Client: How does a nanobody cover an oily patch while satisfying the charged side chains and exposed backbone around it? That is the problem at this site on the N-terminal Rossmann domain of Streptococcus pneumoniae ketol-acid reductoisomerase.

Target: VQMEYEKDVKVAALDGKKIAVIGYGSQGHAHAQNLRDSGRDVIIGVRPGKSFDKAKEDGFDTYTVAEATKLADVIMILAPDEIQQELYEAEIAPNLEAGNAVGFAHGFNIHFEFIKVPADVDVFMCAPKGPGHLVRRTYEEGFGVPALYAVYQDATGNAKNIAMDWCKGVGAARVGLLET

Starting nanobody: EVQLVESGGGLVQPGGSLRLSCAASGRTDNILLMAWYRQAPGKGRELVAGITLPGNTNYADSVKGRFTISRDNAKNTLYLQMNSLRPEDTAVYYCVALEFDFFAPSPDLPGYYEYWGQGTLVTVSS

Computed backbone of the complex, before any changes:
Amino acid sequence: VQMEYEKDVKVAALDGKKIAVIGYGSQGHAHAQNLRDSGRDVIIGVRPGKSFDKAKEDGFDTYTVAEATKLADVIMILAPDEIQQELYEAEIAPNLEAGNAVGFAHGFNIHFEFIKVPADVDVFMCAPKGPGHLVRRTYEEGFGVPALYAVYQDATGNAKNIAMDWCKGVGAARVGLLET
Amino acid sequence: EVQLVESGGGLVQPGGSLRLSCAASGRTDNILLMAWYRQAPGKGRELVAGITLPGNTNYADSVKGRFTISRDNAKNTLYLQMNSLRPEDTAVYYCVALEFDFFAPSPDLPGYYEYWGQGTLVTVSS
Repeated sequence: VQMEYEKDVKVAALDGKKIAVIGYGSQGHAHAQNLRDSGRDVIIGVRPGKSFDKAKEDGFDTYTVAEATKLADVIMILAPDEIQQELYEAEIAPNLEAGNAVGFAHGFNIHFEFIKVPADVDVFMCAPKGPGHLVRRTYEEGFGVPALYAVYQDATGNAKNIAMDWCKGVGAARVGLLET
Repeated sequence: EVQLVESGGGLVQPGGSLRLSCAASGRTDNILLMAWYRQAPGKGRELVAGITLPGNTNYADSVKGRFTISRDNAKNTLYLQMNSLRPEDTAVYYCVALEFDFFAPSPDLPGYYEYWGQGTLVTVSS
């Protein structure tokens, strides 16, 4: 088992891409804030409510889930597990385009059994091995929380580069990545 | 379980030097990040310096150029060399280790652990 680090992230695959973080809870706020601090073009997709207001207060361009999906090239689904399938089917799937990438932060095989992604879309995972407050805190301290990453579908030939660059952007590559 | 024991604190004059040590014992094979934090009287804990398993380091702006973190993997010991000490460096210094287990599936074992030593006092005063 070989750990990978920032030097192993050879392609800045998120350059020039608009990325949407779907959900602004524990993991969502950490990914969004870390990626913004890493220089990425980050928007938030959440349903109206406290999370919507909080994302706007934190300075993000904030949209409904459907709107954010339409605008973005890379869509990371960080909403709570129990609503992910319904949210995906209702608001994300109808708005995906060929060449998009859809990402997940956990949920190993169970989410992929309940969520069907079009064959012309990349599917990846970036799973930091710690709670969102630790992901944010360690990033601000110049480090990060190590992460697992995976490619479940590579429609573009670029899915692995996207997964690794996402992990770098949230700080995980500073401490270690492991491909699964 | 990981246990961390700091040593090397004491009273020193401004401009002086101290070397802090932190001996780690127990199950240390999944420690990917070690760090020194400090807490001055009446203040919160703050990062001083950290070091990753392959040796990449980061420092708080307030100590950069004066402090050096290092790690002896064979002895499982973390060091902080503190030079050009100032009165504002007065604090209790804590050794911290972050353990990450990529393959811990239990909800009662969240796949990470944060261990703290008891601290060692550094006083910089004339």

Consultant: All structures and binding effects here come from computer modelling, not measurement. Numbering runs sequentially along each chain, with no antibody scheme. Each round alters the parent sequence, meaning the best nanobody so far.

Client: Round one swaps phenylalanine 102 to tryptophan in CDR3. The phenylalanine lies against target Met3, Lys129, Pro146, Ala147, Leu148 and Leu178.

Consultant: Predicted binding is essentially unchanged, so the parent sequence stays. Tryptophan touches the same residues, suggesting that extra ring area adds little.

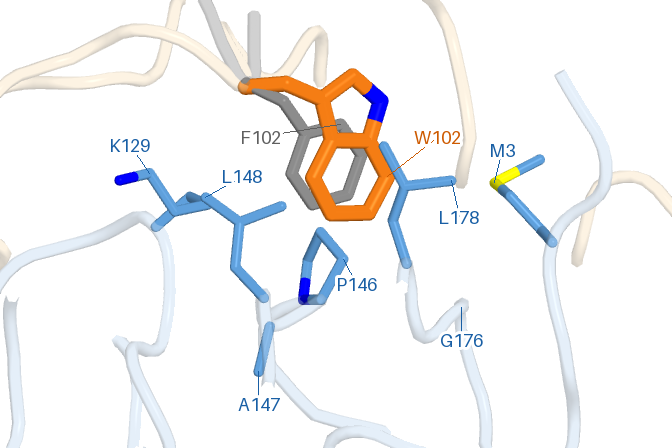
Phenylalanine 102 to tryptophan, with the old side chain gray, the new one orange and target residues, including Met3, Pro146 and Leu178, blue. Only one of the repeated predictions is pictured each time, with dashes for its possible hydrogen bonds; the text counts only contacts that most of the models share.

Client: What about phenylalanine 102 to leucine, among those same neighbors?

Consultant: That is a slight predicted gain, and it carries forward. Leu102 gives up target Ala147 and Leu148 but keeps the rest, while binder Phe103 picks up target Val1. This hydrophobic spot apparently does not require an aromatic ring.

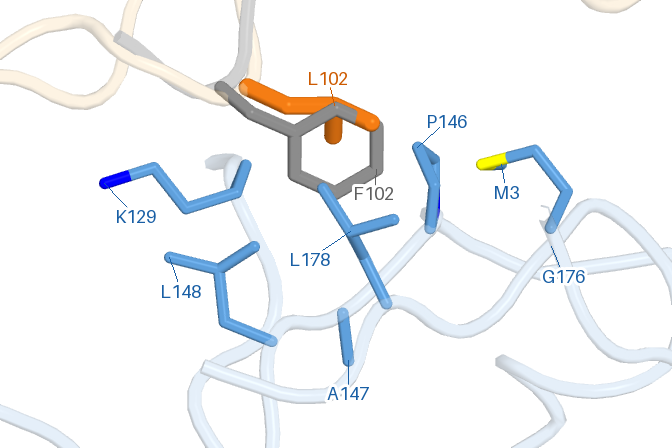
Phenylalanine 102 to leucine, near target Met3, Lys129, Pro146 and Leu178.

Client: CDR3's Phe100 rests on target Leu134, Val145 and Pro146. How does phenylalanine 100 to tyrosine fare?

Consultant: The modelled interface deteriorates, and phenylalanine stays. Tyrosine holds target Val145 and Pro146 but loses Leu134. Its hydroxyl may be awkward in such nonpolar surroundings.

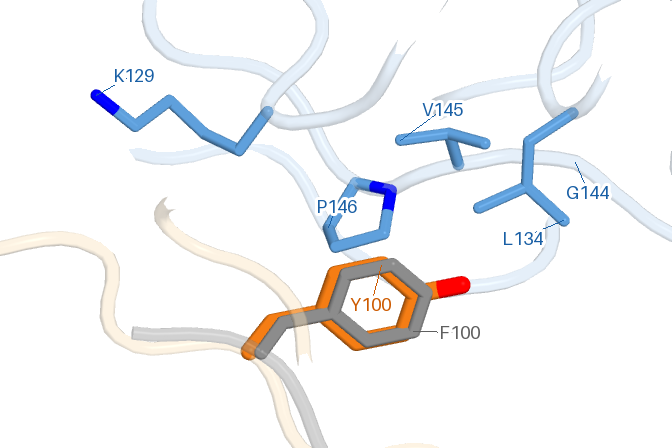
Phenylalanine 100 to tyrosine, beside target Leu134, Val145 and Pro146.

Client: In CDR2, Pro54 sits against target Tyr5. What does proline 54 to methionine do?

Consultant: The calculation is indifferent, so proline remains. Methionine also meets target Tyr5, probably offering a comparable nonpolar surface.

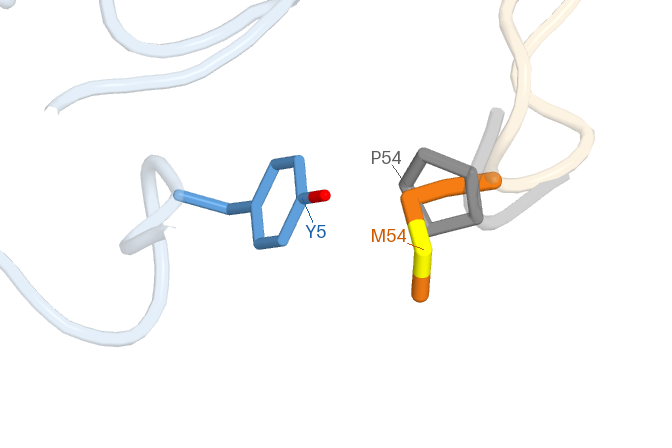
Proline 54 to methionine, beside target Tyr5.

Client: And aspartate 108 to arginine? That CDR3 aspartate has no stable partner on the target.

Consultant: The prediction hardly moves, and the swap is dropped. Arginine finds no partner either, which may be why reversing the charge matters so little.

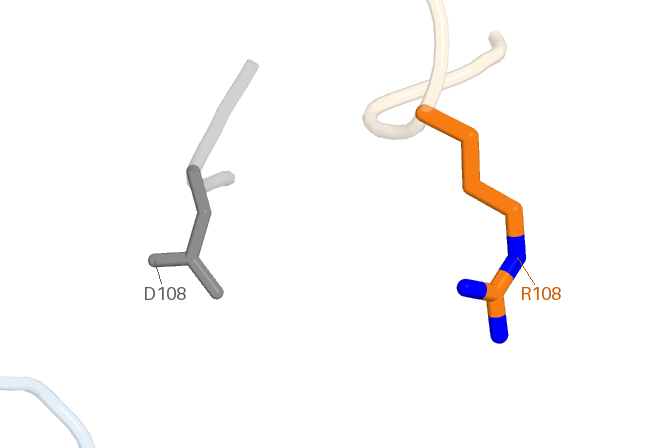
Aspartate 108 to arginine, with the old binder overlaid on the new pose and no target residue near enough to draw.

Client: Back at the proline touching target Tyr5, what about proline 54 to glycine?

Consultant: It is predicted to diminish binding and is not kept. Glycine only grazes the ring. Since methionine is tolerated, the missing side chain is a likelier cause than the loss of proline's rigidity.

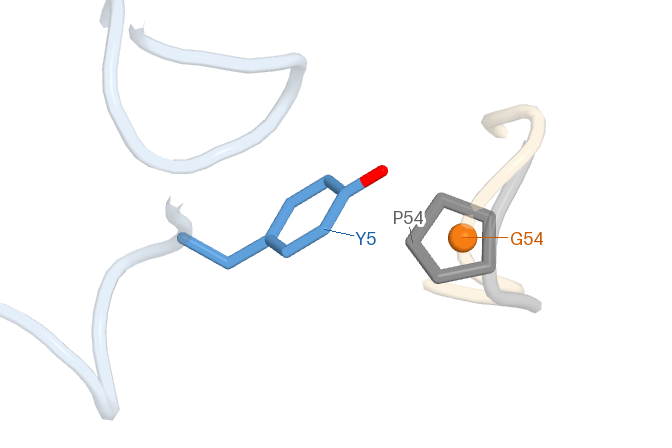
Proline 54 to glycine, next to target Tyr5.

Client: CDR3's Tyr112 covers target Pro131 and Leu134. What follows from tyrosine 112 to methionine?

Consultant: A large predicted loss, so tyrosine stays. Methionine still reaches both, plus target Gly130, but binder Phe100 loses target Leu134 and Val145, and binder Leu102 loses target Met3. The tyrosine ring may brace the loop so that its neighbors sit properly.

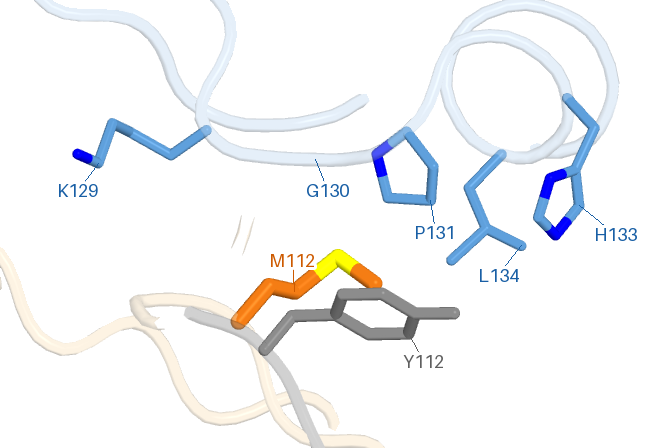
Tyrosine 112 to methionine, near target Gly130, Pro131 and Leu134.

Client: CDR2's Gly50 just brushes target Phe143. How about glycine 50 to leucine?

Consultant: The calculation strongly disfavors it, and glycine is retained. The model cannot place this binder reliably, so there are no new contacts to interpret. Leucine may simply have no room.

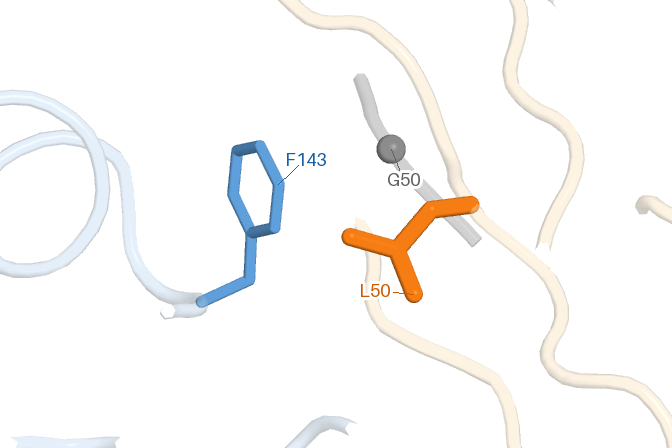
Glycine 50 to leucine, beside target Phe143.

Client: This round pairs leucine 32 to methionine in CDR1 with threonine 57 to tryptophan in CDR2. The leucine touches target Pro146 and Val175, and the threonine skims target Phe143.

Consultant: Together they give a predicted loss, and neither is kept. Both new side chains make much the same contacts as the old ones, leaving the cause unclear and the blame unassigned.

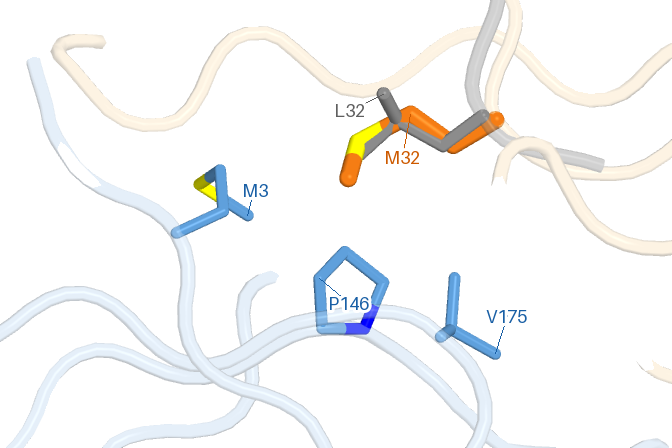
Leucine 32 to methionine, near target Met3, Pro146 and Val175.

Client: What of leucine 98 to phenylalanine, where CDR3 lightly touches target Thr138?

Consultant: The modelled interface improves, and Phe98 joins the parent sequence. Its ring only skims target Leu134 and Arg137, so direct contacts do not explain the result. It might fill space beneath the loop.

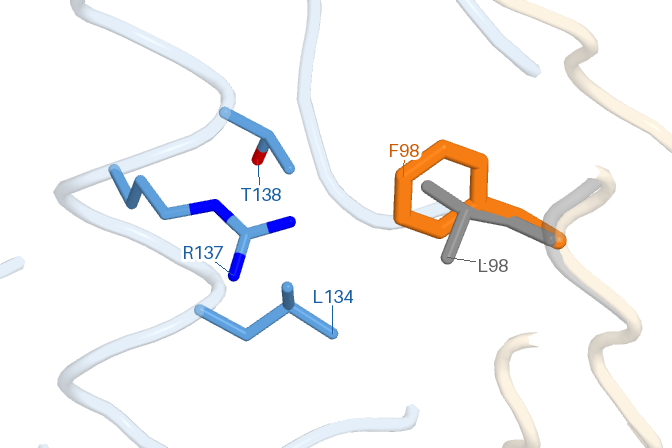
Leucine 98 to phenylalanine, near target Leu134, Arg137 and Thr138.

Client: Next come asparagine 56 to tyrosine in CDR2 and glutamate 99 to serine in CDR3. The asparagine grazes target Phe143, while the glutamate has no lasting target contact.

Consultant: The pair is predicted to boost binding slightly, and both carry forward. Tyr56 lies against target Phe143 and Arg174 and hydrogen-bonds to the backbone of target Gly142, whereas Ser99 finds no partner. The tyrosine's ring and hydroxyl plausibly suit this mixed surface, but neither swap appears alone, so the credit belongs to the pair.

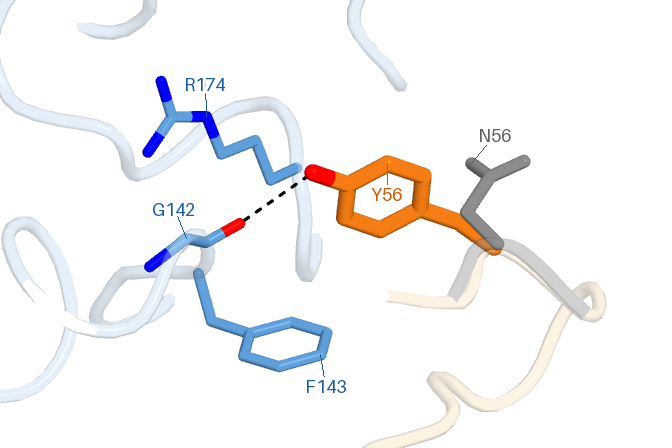
Asparagine 56 to tyrosine, beside target Gly142, Phe143 and Arg174.

Client: CDR3's Phe103 leans on target Leu178. How does phenylalanine 103 to tryptophan compare?

Consultant: It comes out about level in the calculation, and the parent sequence stands. Tryptophan keeps target Leu178 and adds Val1, but binder Phe100 loses target Leu134. Those changes may cancel.

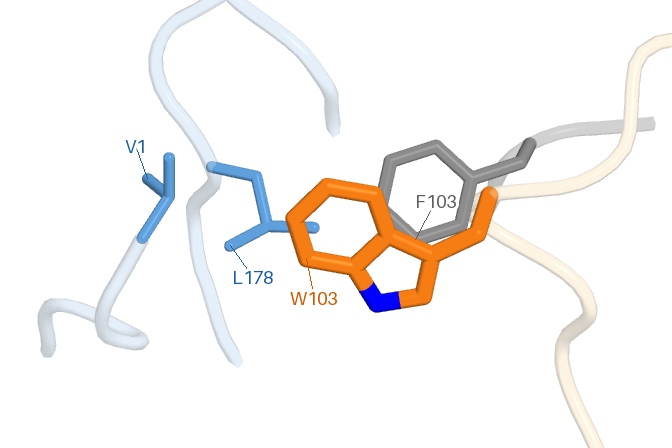
Phenylalanine 103 to tryptophan, near target Val1 and Leu178.

Client: What about leucine 32 to tyrosine with glutamate 114 to threonine? The leucine contacts target Pro146, and the CDR3 glutamate forms a salt bridge with target Arg137.

Consultant: This pair is disfavored by the calculation and set aside. Tyr32 touches target Pro146 and Val175, but the salt bridge is gone and the binder shifts. Binder Tyr37 and Tyr56 lose their hydrogen bonds to target Arg137 and Gly142, respectively. The missing charge, the bulkier ring or both could be responsible.

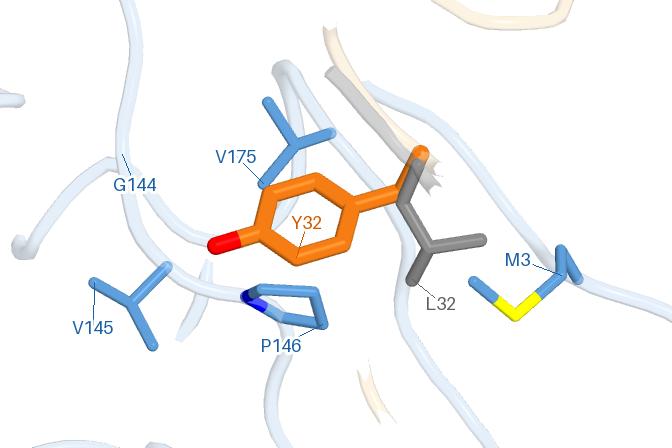
Leucine 32 to tyrosine, near target Pro146 and Val175.

Client: Binder Pro54 still rests on target Tyr5. How does proline 54 to glycine fare in the current parent sequence?

Consultant: Again the modelled interface deteriorates, and proline stays. Glycine scarcely reaches the tyrosine, reinforcing the inference that this contact needs a side chain.

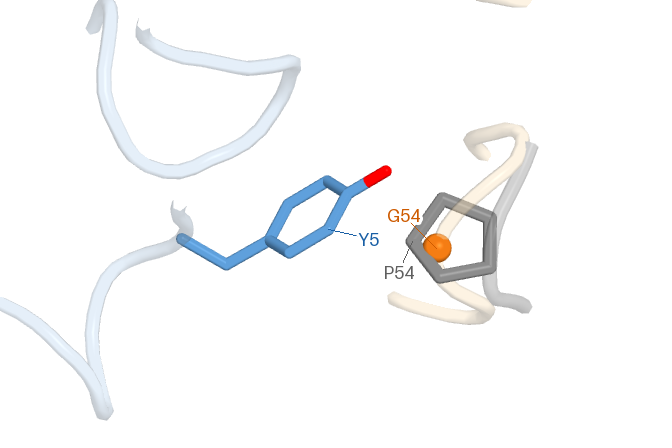
Proline 54 to glycine, with target Tyr5.

Client: CDR3's Ala104 makes a backbone hydrogen bond to target Lys129. What happens with alanine 104 to serine?

Consultant: There is no appreciable predicted change, so alanine remains. Serine keeps only a glancing contact with that lysine, suggesting that the hydrogen bond contributes little.

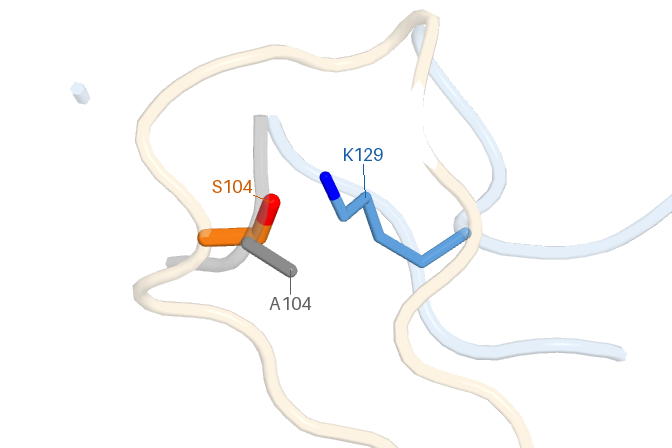
Alanine 104 to serine, beside target Lys129.

Client: How about tyrosine 56 to glutamine with asparagine 58 to tyrosine, both in CDR2? Tyr56 engages target Gly142, Phe143 and Arg174. Asn58 touches target Phe143 and hydrogen-bonds to the backbone of target Glu141.

Consultant: They are predicted to diminish binding sharply, and neither is kept. Gln56 has no stable target contact. Tyr58 lies on target Gly142, Phe143 and Arg174 and bonds to that arginine's backbone, but both earlier backbone bonds vanish, and binder Thr52 loses target Phe143 and Val175. A ring at 58 apparently cannot replace the original arrangement, though the two swaps' effects cannot be separated.

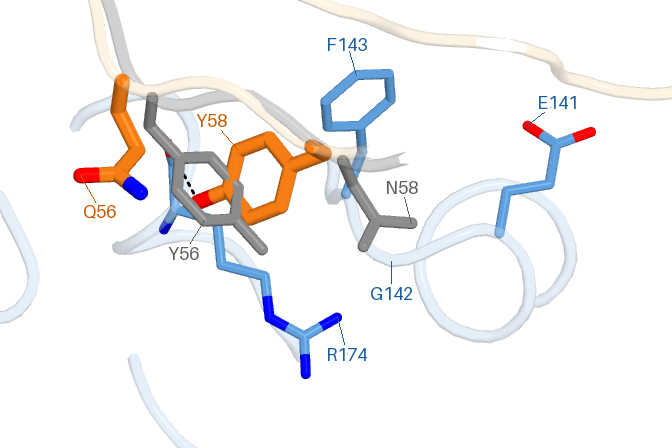
Tyrosine 56 to glutamine and asparagine 58 to tyrosine, near target Glu141, Gly142, Phe143 and Arg174.

Client: Which design comes out best overall?

Consultant: The one carrying phenylalanine 102 to leucine, leucine 98 to phenylalanine, asparagine 56 to tyrosine and glutamate 99 to serine. It shows a large predicted gain over the start, with a confidently modelled interface.

Its sequence: EVQLVESGGGLVQPGGSLRLSCAASGRTDNILLMAWYRQAPGKGRELVAGITLPGYTNYADSVKGRFTISRDNAKNTLYLQMNSLRPEDTAVYYCVAFSFDLFAPSPDLPGYYEYWGQGTLVTVSS

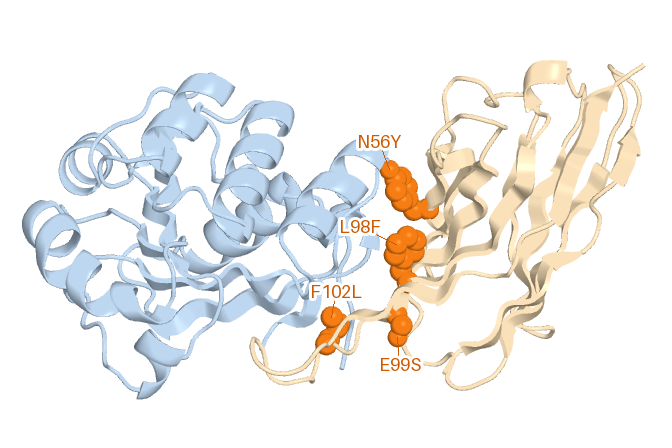
The whole final complex, with the target pale blue, the binder pale orange and side chains that differ from the start as orange spheres.

Client: So what does this target want from a binder?

Consultant: The predictions favor a hydrophobic CDR3 face, with binder Phe100 and Tyr112 covering the patch formed by target Pro131, Leu134, Val145 and Pro146. Phenylalanine is preferred to leucine at binder position 98, leucine is enough at 102, and tryptophan adds nothing evident at 102 or 103.

Around target Phe143, they favor binder Tyr56 and Asn58, which combine surface contact with hydrogen bonds to the target backbone. Binder position 54 calls for a nonpolar side chain against target Tyr5. The favored design also keeps binder Leu32 on target Pro146, and meets the charged rim with binder Glu114 on target Arg137 and framework Tyr37 on target Arg137 and Glu141, though none of these three is varied alone.

In the binder, the predictions argue against bulk at 50, glycine at 54, a hydroxyl on the ring at 100, methionine at 112, and moving the tyrosine from 56 to 58.